# Shaping a nanobody interface against a lipocalin-like protein

The target is a lipocalin-like domain-containing protein from Chitinophagaceae.

Target sequence: MKKLLMLGVFCSILSVGYTQCEKLSVSKTSSGRFIQNNVKQADIPFEATITISKEKITLSGNIAGQSINIDNEIKSVVLCEWKEYLKNGQSVYKVTTDKGNGVFENSIIKIIAKDGKTTISFAAEADEKNGLELDIFESWIEKQ

Starting nanobody: EVQLVESGGGLVQAGGSLRLSCVASGIISDNNLLAWYRQPPGNERDWVATIKNDKKNYADSVKGRFTVSRDNAKNTLYLQMNSLEPEDTATYYCWDLNNLIWGQGTLVTVSS

The predicted pose of the binder on its target:
Amino acid sequence: MKKLLMLGVFCSILSVGYTQCEKLSVSKTSSGRFIQNNVKQADIPFEATITISKEKITLSGNIAGQSINIDNEIKSVVLCEWKEYLKNGQSVYKVTTDKGNGVFENSIIKIIAKDGKTTISFAAEADEKNGLELDIFESWIEKQ
Amino acid sequence: EVQLVESGGGLVQAGGSLRLSCVASGIISDNNLLAWYRQPPGNERDWVATIKNDKKNYADSVKGRFTVSRDNAKNTLYLQMNSLEPEDTATYYCWDLNNLIWGQGTLVTVSS
Repeated sequence: MKKLLMLGVFCSILSVGYTQCEKLSVSKTSSGRFIQNNVKQADIPFEATITISKEKITLSGNIAGQSINIDNEIKSVVLCEWKEYLKNGQSVYKVTTDKGNGVFENSIIKIIAKDGKTTISFAAEADEKNGLELDIFESWIEKQ
Repeated sequence: EVQLVESGGGLVQAGGSLRLSCVASGIISDNNLLAWYRQPPGNERDWVATIKNDKKNYADSVKGRFTVSRDNAKNTLYLQMNSLEPEDTATYYCWDLNNLIWGQGTLVTVSS
């Protein structure tokens, strides 16, 4: 019976951490920039919606008059460290990105919130020095 | 792995025309958001034209003068620029949102 008590405590601790990063959230972006060789390029308008669920992260919106919808299936939550979810902390996801034409790519998605700024970044796992970083200005998080 | 290379820039007199090319090293889906954007000397980058599933959109400053198109057999995106004005002087870049890549740019200089 002592071993069951120890399992119960460990399960409770683990479920708290994963629950935050698995909750449904919807975030709005305003601007973004490409990253080239770890150097941020000039800002561009990028008004999109980021939807995070247990199974996937979706980038959608109307960018320069074009409707986009890019799905990223979550393979694992590598990091989930939040003092205040989406406002102070960070998370890292390994995902499979649908690139079109039956092509899928392993990608890394990072959310970092520090000093009143929250960003989400997208990069190929094989080439993390290049990618896209977007500024999140508003988020809705599912309760319970 | 996929790379984009712009070409076709140069010096042209006002009222003239140029065609820019952006050649991809691999296949690009019609569903990808492909774009031309430009950076005038000493100024911010501006969106110019986009194409996705043959739907084309243009910035107001270039409507009626510029045409974006693509040739899937050649993996090439084009920007046809007509009735060029000195204000069109910029480095022009092509962009593929879905592949998270852009080219290194091609300089267009329009003289009065």

All structures and outcomes here are computed predictions, untested by experiment.

## The CDR loops, target Lys99 and the hydrophobic strands

The first variant carries Asn32His in the binder's CDR1 (numbering runs sequentially along each chain). It is superior to the starting design by the score and becomes the parent, the design on which new variants are built. Asn32 only grazes target Lys99, whereas histidine hydrogen-bonds to its backbone, perhaps thanks to a longer reach. In CDR3, a hydrogen bond to the same lysine passes from binder Asn98 to binder Asn99.

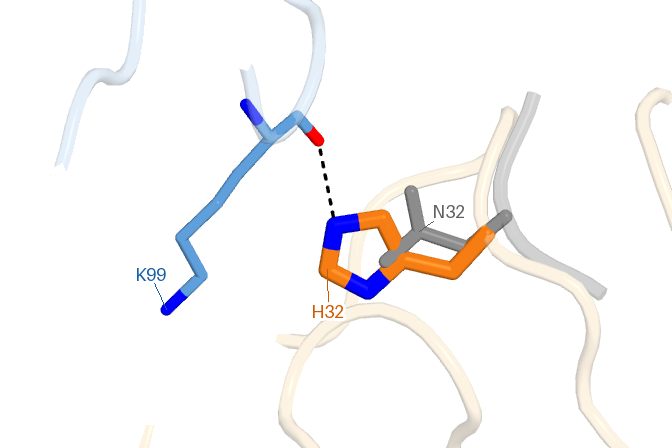
Asn32His beside target Lys99, with the old side chain in gray, the new one in orange and the target in blue. Each close-up shows one of several predicted models, with close polar atoms joined by dashes; the discussion ignores those that don't recur across predictions.

Next, Asn53Gly in CDR2 comes with Leu97Phe and Asn99Asp in CDR3. The score rates this variant superior, and all three mutations carry forward. Binder position 53 has no steady contact before or after, and Asp99 gives up the bond to target Lys99. Phe97 keeps leucine's contacts with target Phe46, Ile68 and Ile70 and adds Phe34 and Leu132. The ring plausibly fills this hydrophobic patch more fully, though this variant alone cannot assign credit.

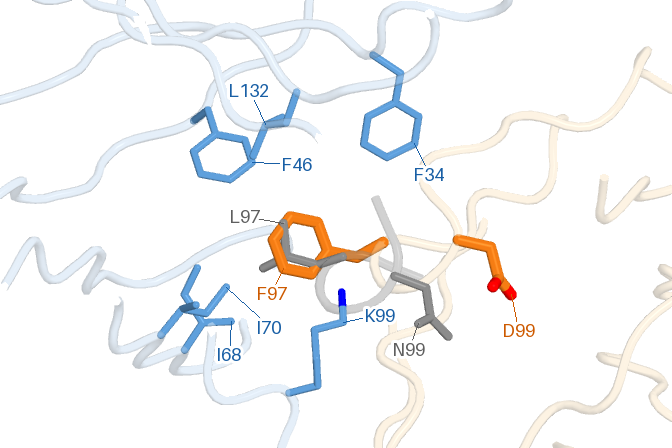
Leu97Phe and Asn99Asp with target Phe34, Phe46, Ile68, Ile70, Lys99 and Leu132.

Leu100Ala, further along CDR3, scores level with the parent, which stays. Alanine rests against target Phe34 and Gly131 just as leucine does, suggesting that a large side chain is not essential here.

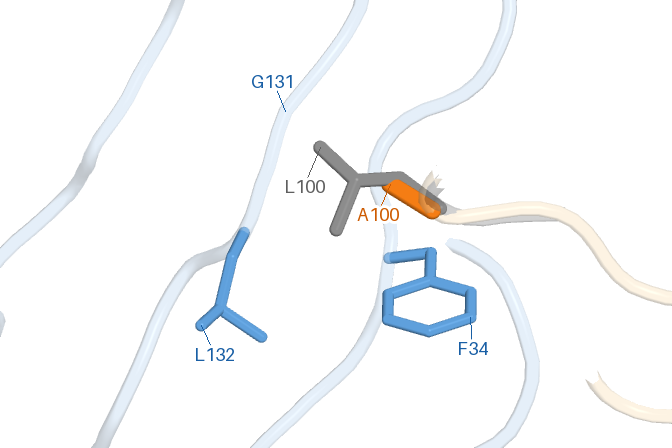
Leu100Ala with target Phe34, Gly131 and Leu132.

## CDR2 along target Ala64 to Ser67

Lys52Leu in CDR2 is far inferior by the score and is dropped. Lysine only brushes target Gln66 and Ser67, while leucine settles against Gln66. Closer contact is evidently not enough: these neighbors are polar, and a leucine side chain offers them no hydrogen bonds.

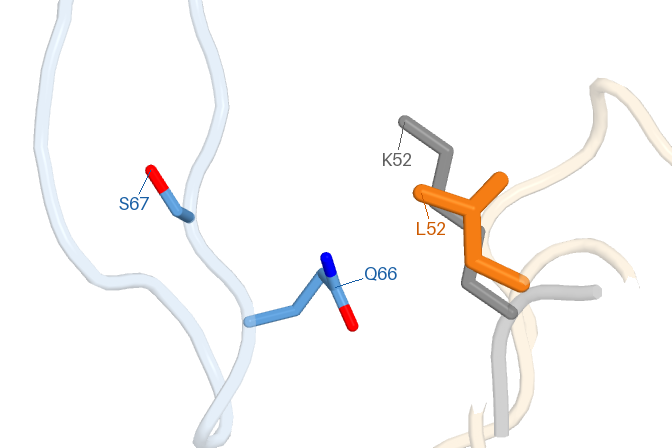
Lys52Leu with target Gln66 and Ser67.

Nearby, Thr50Ile gives a markedly inferior score, so threonine stays. Both residues lie against target Ala64 and Gln66, but only threonine hydrogen-bonds to the Ala64 backbone. Losing its hydroxyl probably removes an anchor. Other contacts rearrange too, with binder Phe97 losing target Phe34.

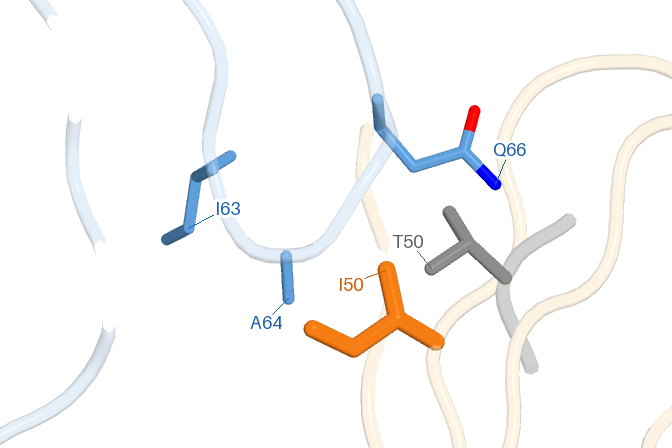
Thr50Ile with target Ile63, Ala64 and Gln66.

## CDR3 at the hydrophobic patch

With Phe97Ile, the design is far inferior to the parent by the score. Phenylalanine spans target Phe34, Phe46, Ile68, Ile70 and Leu132, but isoleucine retains only Ile68, and the nanobody shifts on the target. The shorter, branched side chain seems unable to cover the patch.

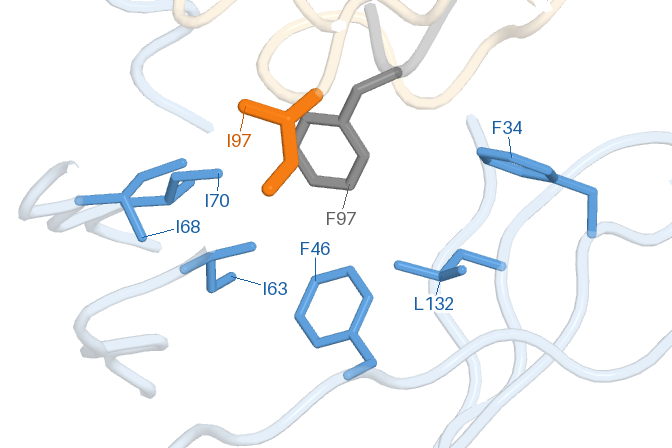
Phe97Ile with target Phe34, Phe46, Ile63, Ile68, Ile70 and Leu132.

Phe97Leu restores the starting residue and also scores as far inferior, leaving Phe97 in place. Leucine holds target Phe46, Ile68 and Ile70 but loses Phe34 and Leu132, and binder Trp95 parts from target Ile63. Because Gly53 and Asp99 remain in the binder, this variant isolates position 97 and shows that phenylalanine itself matters. Leucine and isoleucine are hydrophobic too, so the advantage probably lies in the ring's size and flat shape.

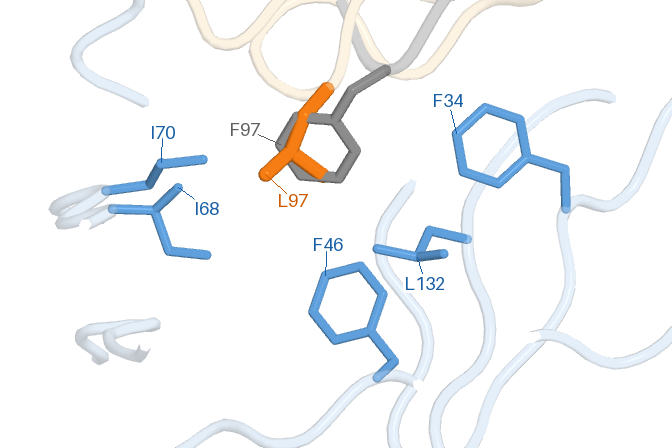
Phe97Leu with target Phe34, Phe46, Ile68, Ile70 and Leu132.

Asp96Gly, Phe97Trp and Asn98Ile together rewrite the middle of CDR3. The result is greatly inferior by the score and is set aside. In the parent, Asp96 and Asn98 only skim target Phe34 and Lys99, respectively. The variant cannot be placed reliably on the target, so its contacts are unknown. Tryptophan may be too bulky, or glycine may loosen the loop, but the effects cannot be separated.

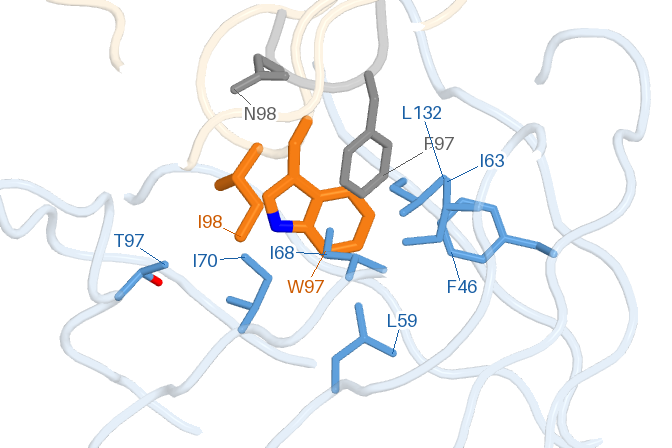
Phe97Trp and Asn98Ile with target Phe46, Leu59, Ile63, Ile68, Ile70, Thr97 and Leu132.

## Around the target's Ala64–Gly65 loop

Ala35Ser in CDR1 is far inferior by the score and is not kept. Alanine makes only glancing contact with target Ala64, yet with serine no dependable arrangement of the complex emerges. The contacts do not explain so large an effect from one added hydroxyl.

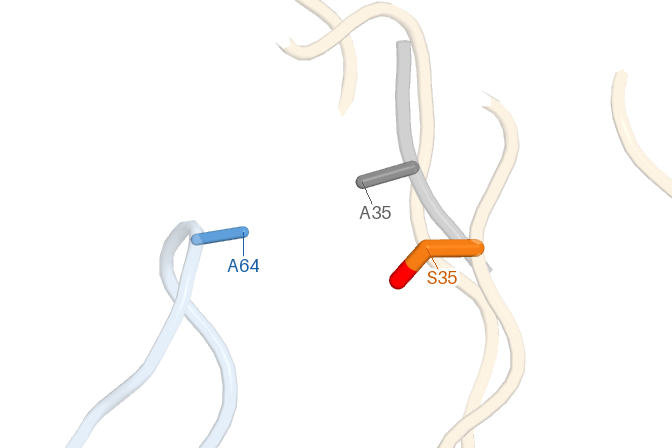
Ala35Ser with target Ala64.

The score also finds Lys56Pro in CDR2 far inferior, and lysine remains. Either residue scarcely meets target Gln66, but the nanobody moves. Binder Thr50 and Asn57 lose their hydrogen bonds to the backbones of target Ala64 and Gly65, and new bonds from binder Lys52 to target Ser67 do not compensate. Proline's rigid backbone may distort CDR2.

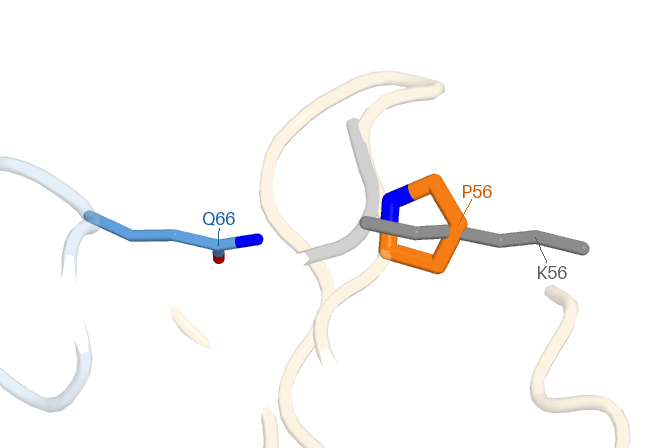
Lys56Pro with target Gln66.

Combining Ser29Tyr in CDR1 with Lys56Glu and Asn57Ser in CDR2 leaves the score about the same, and the parent stands. Tyr29 just reaches target Asn101, where serine has no steady contact, and Glu56 stays at the fringe of target Gln66. Ser57 preserves asparagine's packing and hydrogen bond with target Gly65 and adds a bond to Gln66. In this company, position 56 tolerates a charge reversal, which fits the idea that proline's problem is geometric.

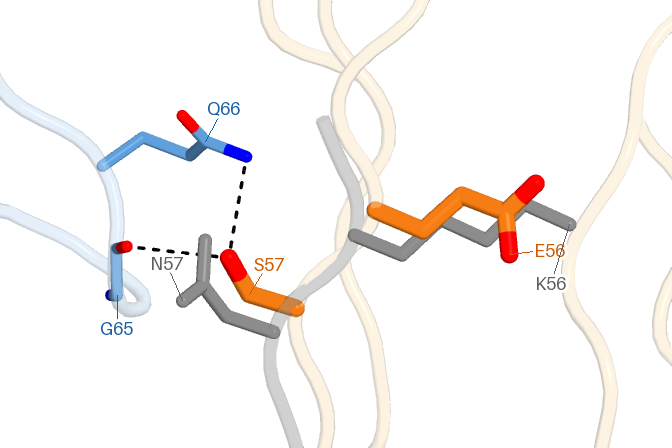
Asn57Ser and Lys56Glu with target Gly65 and Gln66.

## The surface around target Phe34

A variant with Leu33Ala in CDR1 and Phe97Glu and Ile101Leu in CDR3 scores as far inferior and is discarded. In the parent, Leu33 leans on target Gln66, Phe97 on the hydrophobic patch and Ile101 on target Gln36. The variant has no trustworthy position on the target. Putting a charged glutamate among nonpolar residues is a likely cause, although the other mutations may contribute.

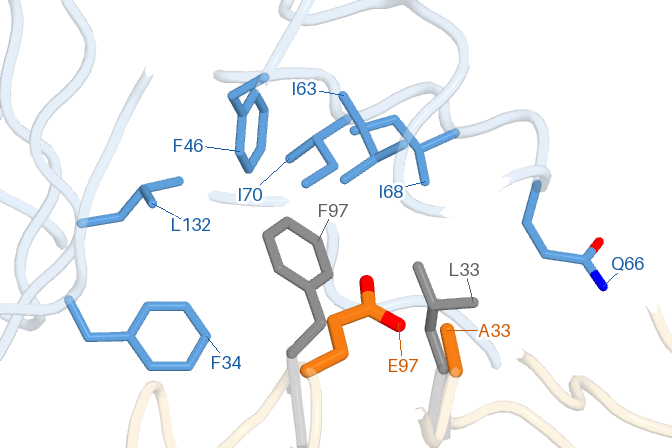
Phe97Glu and Leu33Ala, laid onto the parent's pose, with target Phe34, Phe46, Ile63, Gln66, Ile68, Ile70 and Leu132.

Leu100Ile swaps one isomer for another and is far inferior by the score, so leucine stays. Leucine sits against target Phe34 and Gly131, while the isoleucine variant cannot be modelled in place with confidence. Since alanine is tolerated here, lost bulk is an unlikely reason. Isoleucine branches right next to the backbone, which may crowd the site or strain the loop.

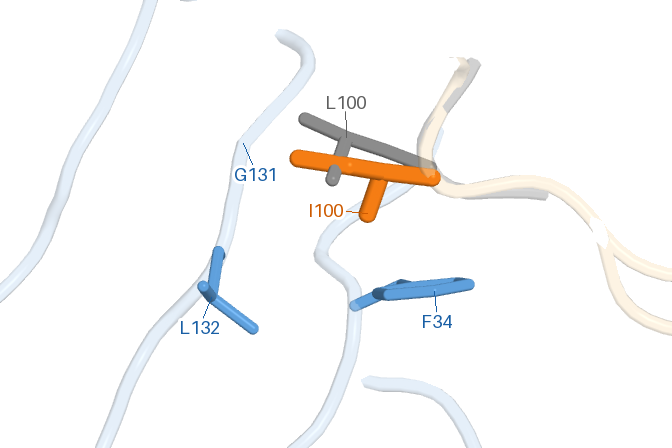
Leu100Ile, laid onto the parent's pose, with target Phe34, Gly131 and Leu132.

## CDR2 beside target Gln66

Lys52Arg is superior by the score and becomes the new parent. Lysine's faint contacts give way to hydrogen bonds with target Gln66 and the backbone of Ser67, and binder Lys55 now rests against Gln66 as well. The charge is unchanged, so the gain probably comes from arginine's reach and its broad, hydrogen-donating guanidinium group. That also fits the poor showing of leucine here.

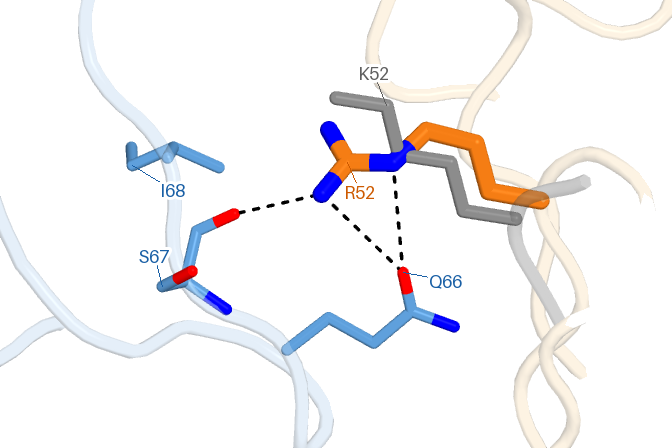
Lys52Arg with target Gln66, Ser67 and Ile68.

Asn57Phe roughly ties with this parent and is not adopted. A hydrogen bond to target Gln66 becomes a packing contact, and binder Tyr37 gains target Ala64. Meanwhile, binder Thr50 loses its packing against target Ala64 and Gln66, and binder Arg52 loses its bond to target Ser67. The gains and losses appear to cancel.

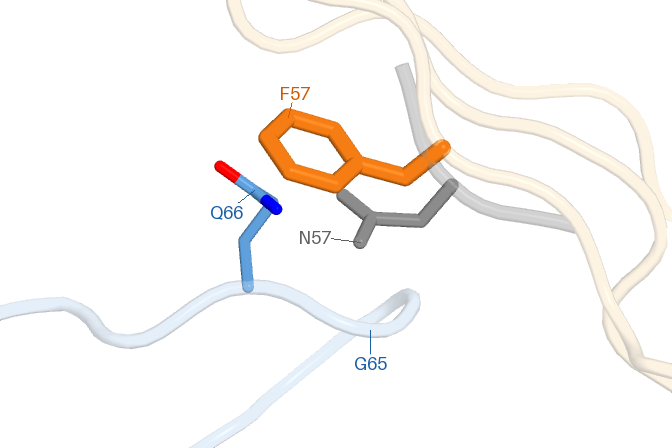
Asn57Phe with target Gly65 and Gln66.

## The whole interface

The best design carries Asn32His, Lys52Arg, Asn53Gly, Leu97Phe and Asn99Asp. It is far superior to the start by the score, and its interface is predicted with confidence.

Final nanobody: EVQLVESGGGLVQAGGSLRLSCVASGIISDNHLLAWYRQPPGNERDWVATIRGDKKNYADSVKGRFTVSRDNAKNTLYLQMNSLEPEDTATYYCWDFNDLIWGQGTLVTVSS

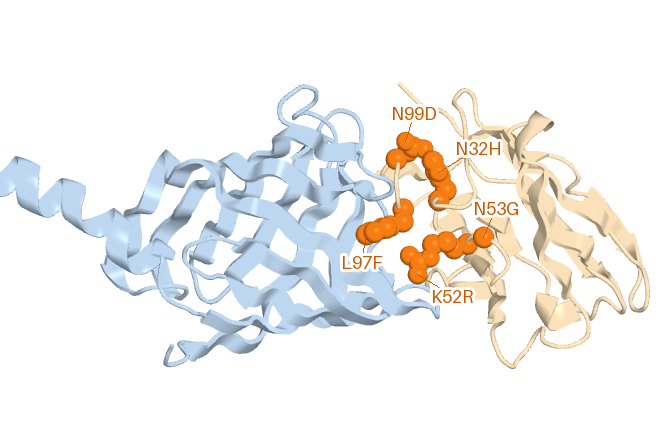
The final complex, with the target in pale blue, the binder in pale orange and side chains that differ from the start as orange spheres.

The predictions favor a binder that serves two kinds of surface. The target's hydrophobic strands call for phenylalanine at binder position 97, spanning target Phe34, Phe46, Ile68, Ile70 and Leu132. Binder Trp95 and Trp102, neither of which is varied, extend the packing toward target Ile44, and binder position 100 accepts leucine or alanine.

Along target Ala64 to Ser67, the predictions favor hydrogen-bonding side chains in CDR2, above all threonine at 50 and arginine at 52, while position 57 is more forgiving. In CDR1, histidine at 32 helps when introduced, although its bond to target Lys99 is not among the final contacts.

The binder changes to avoid are aliphatic residues in place of Phe97, nonpolar replacements at 50 or 52, proline at 56, isoleucine at 100 and serine at 35. Tryptophan and glutamate at 97 also look unpromising, though each appears only alongside other mutations.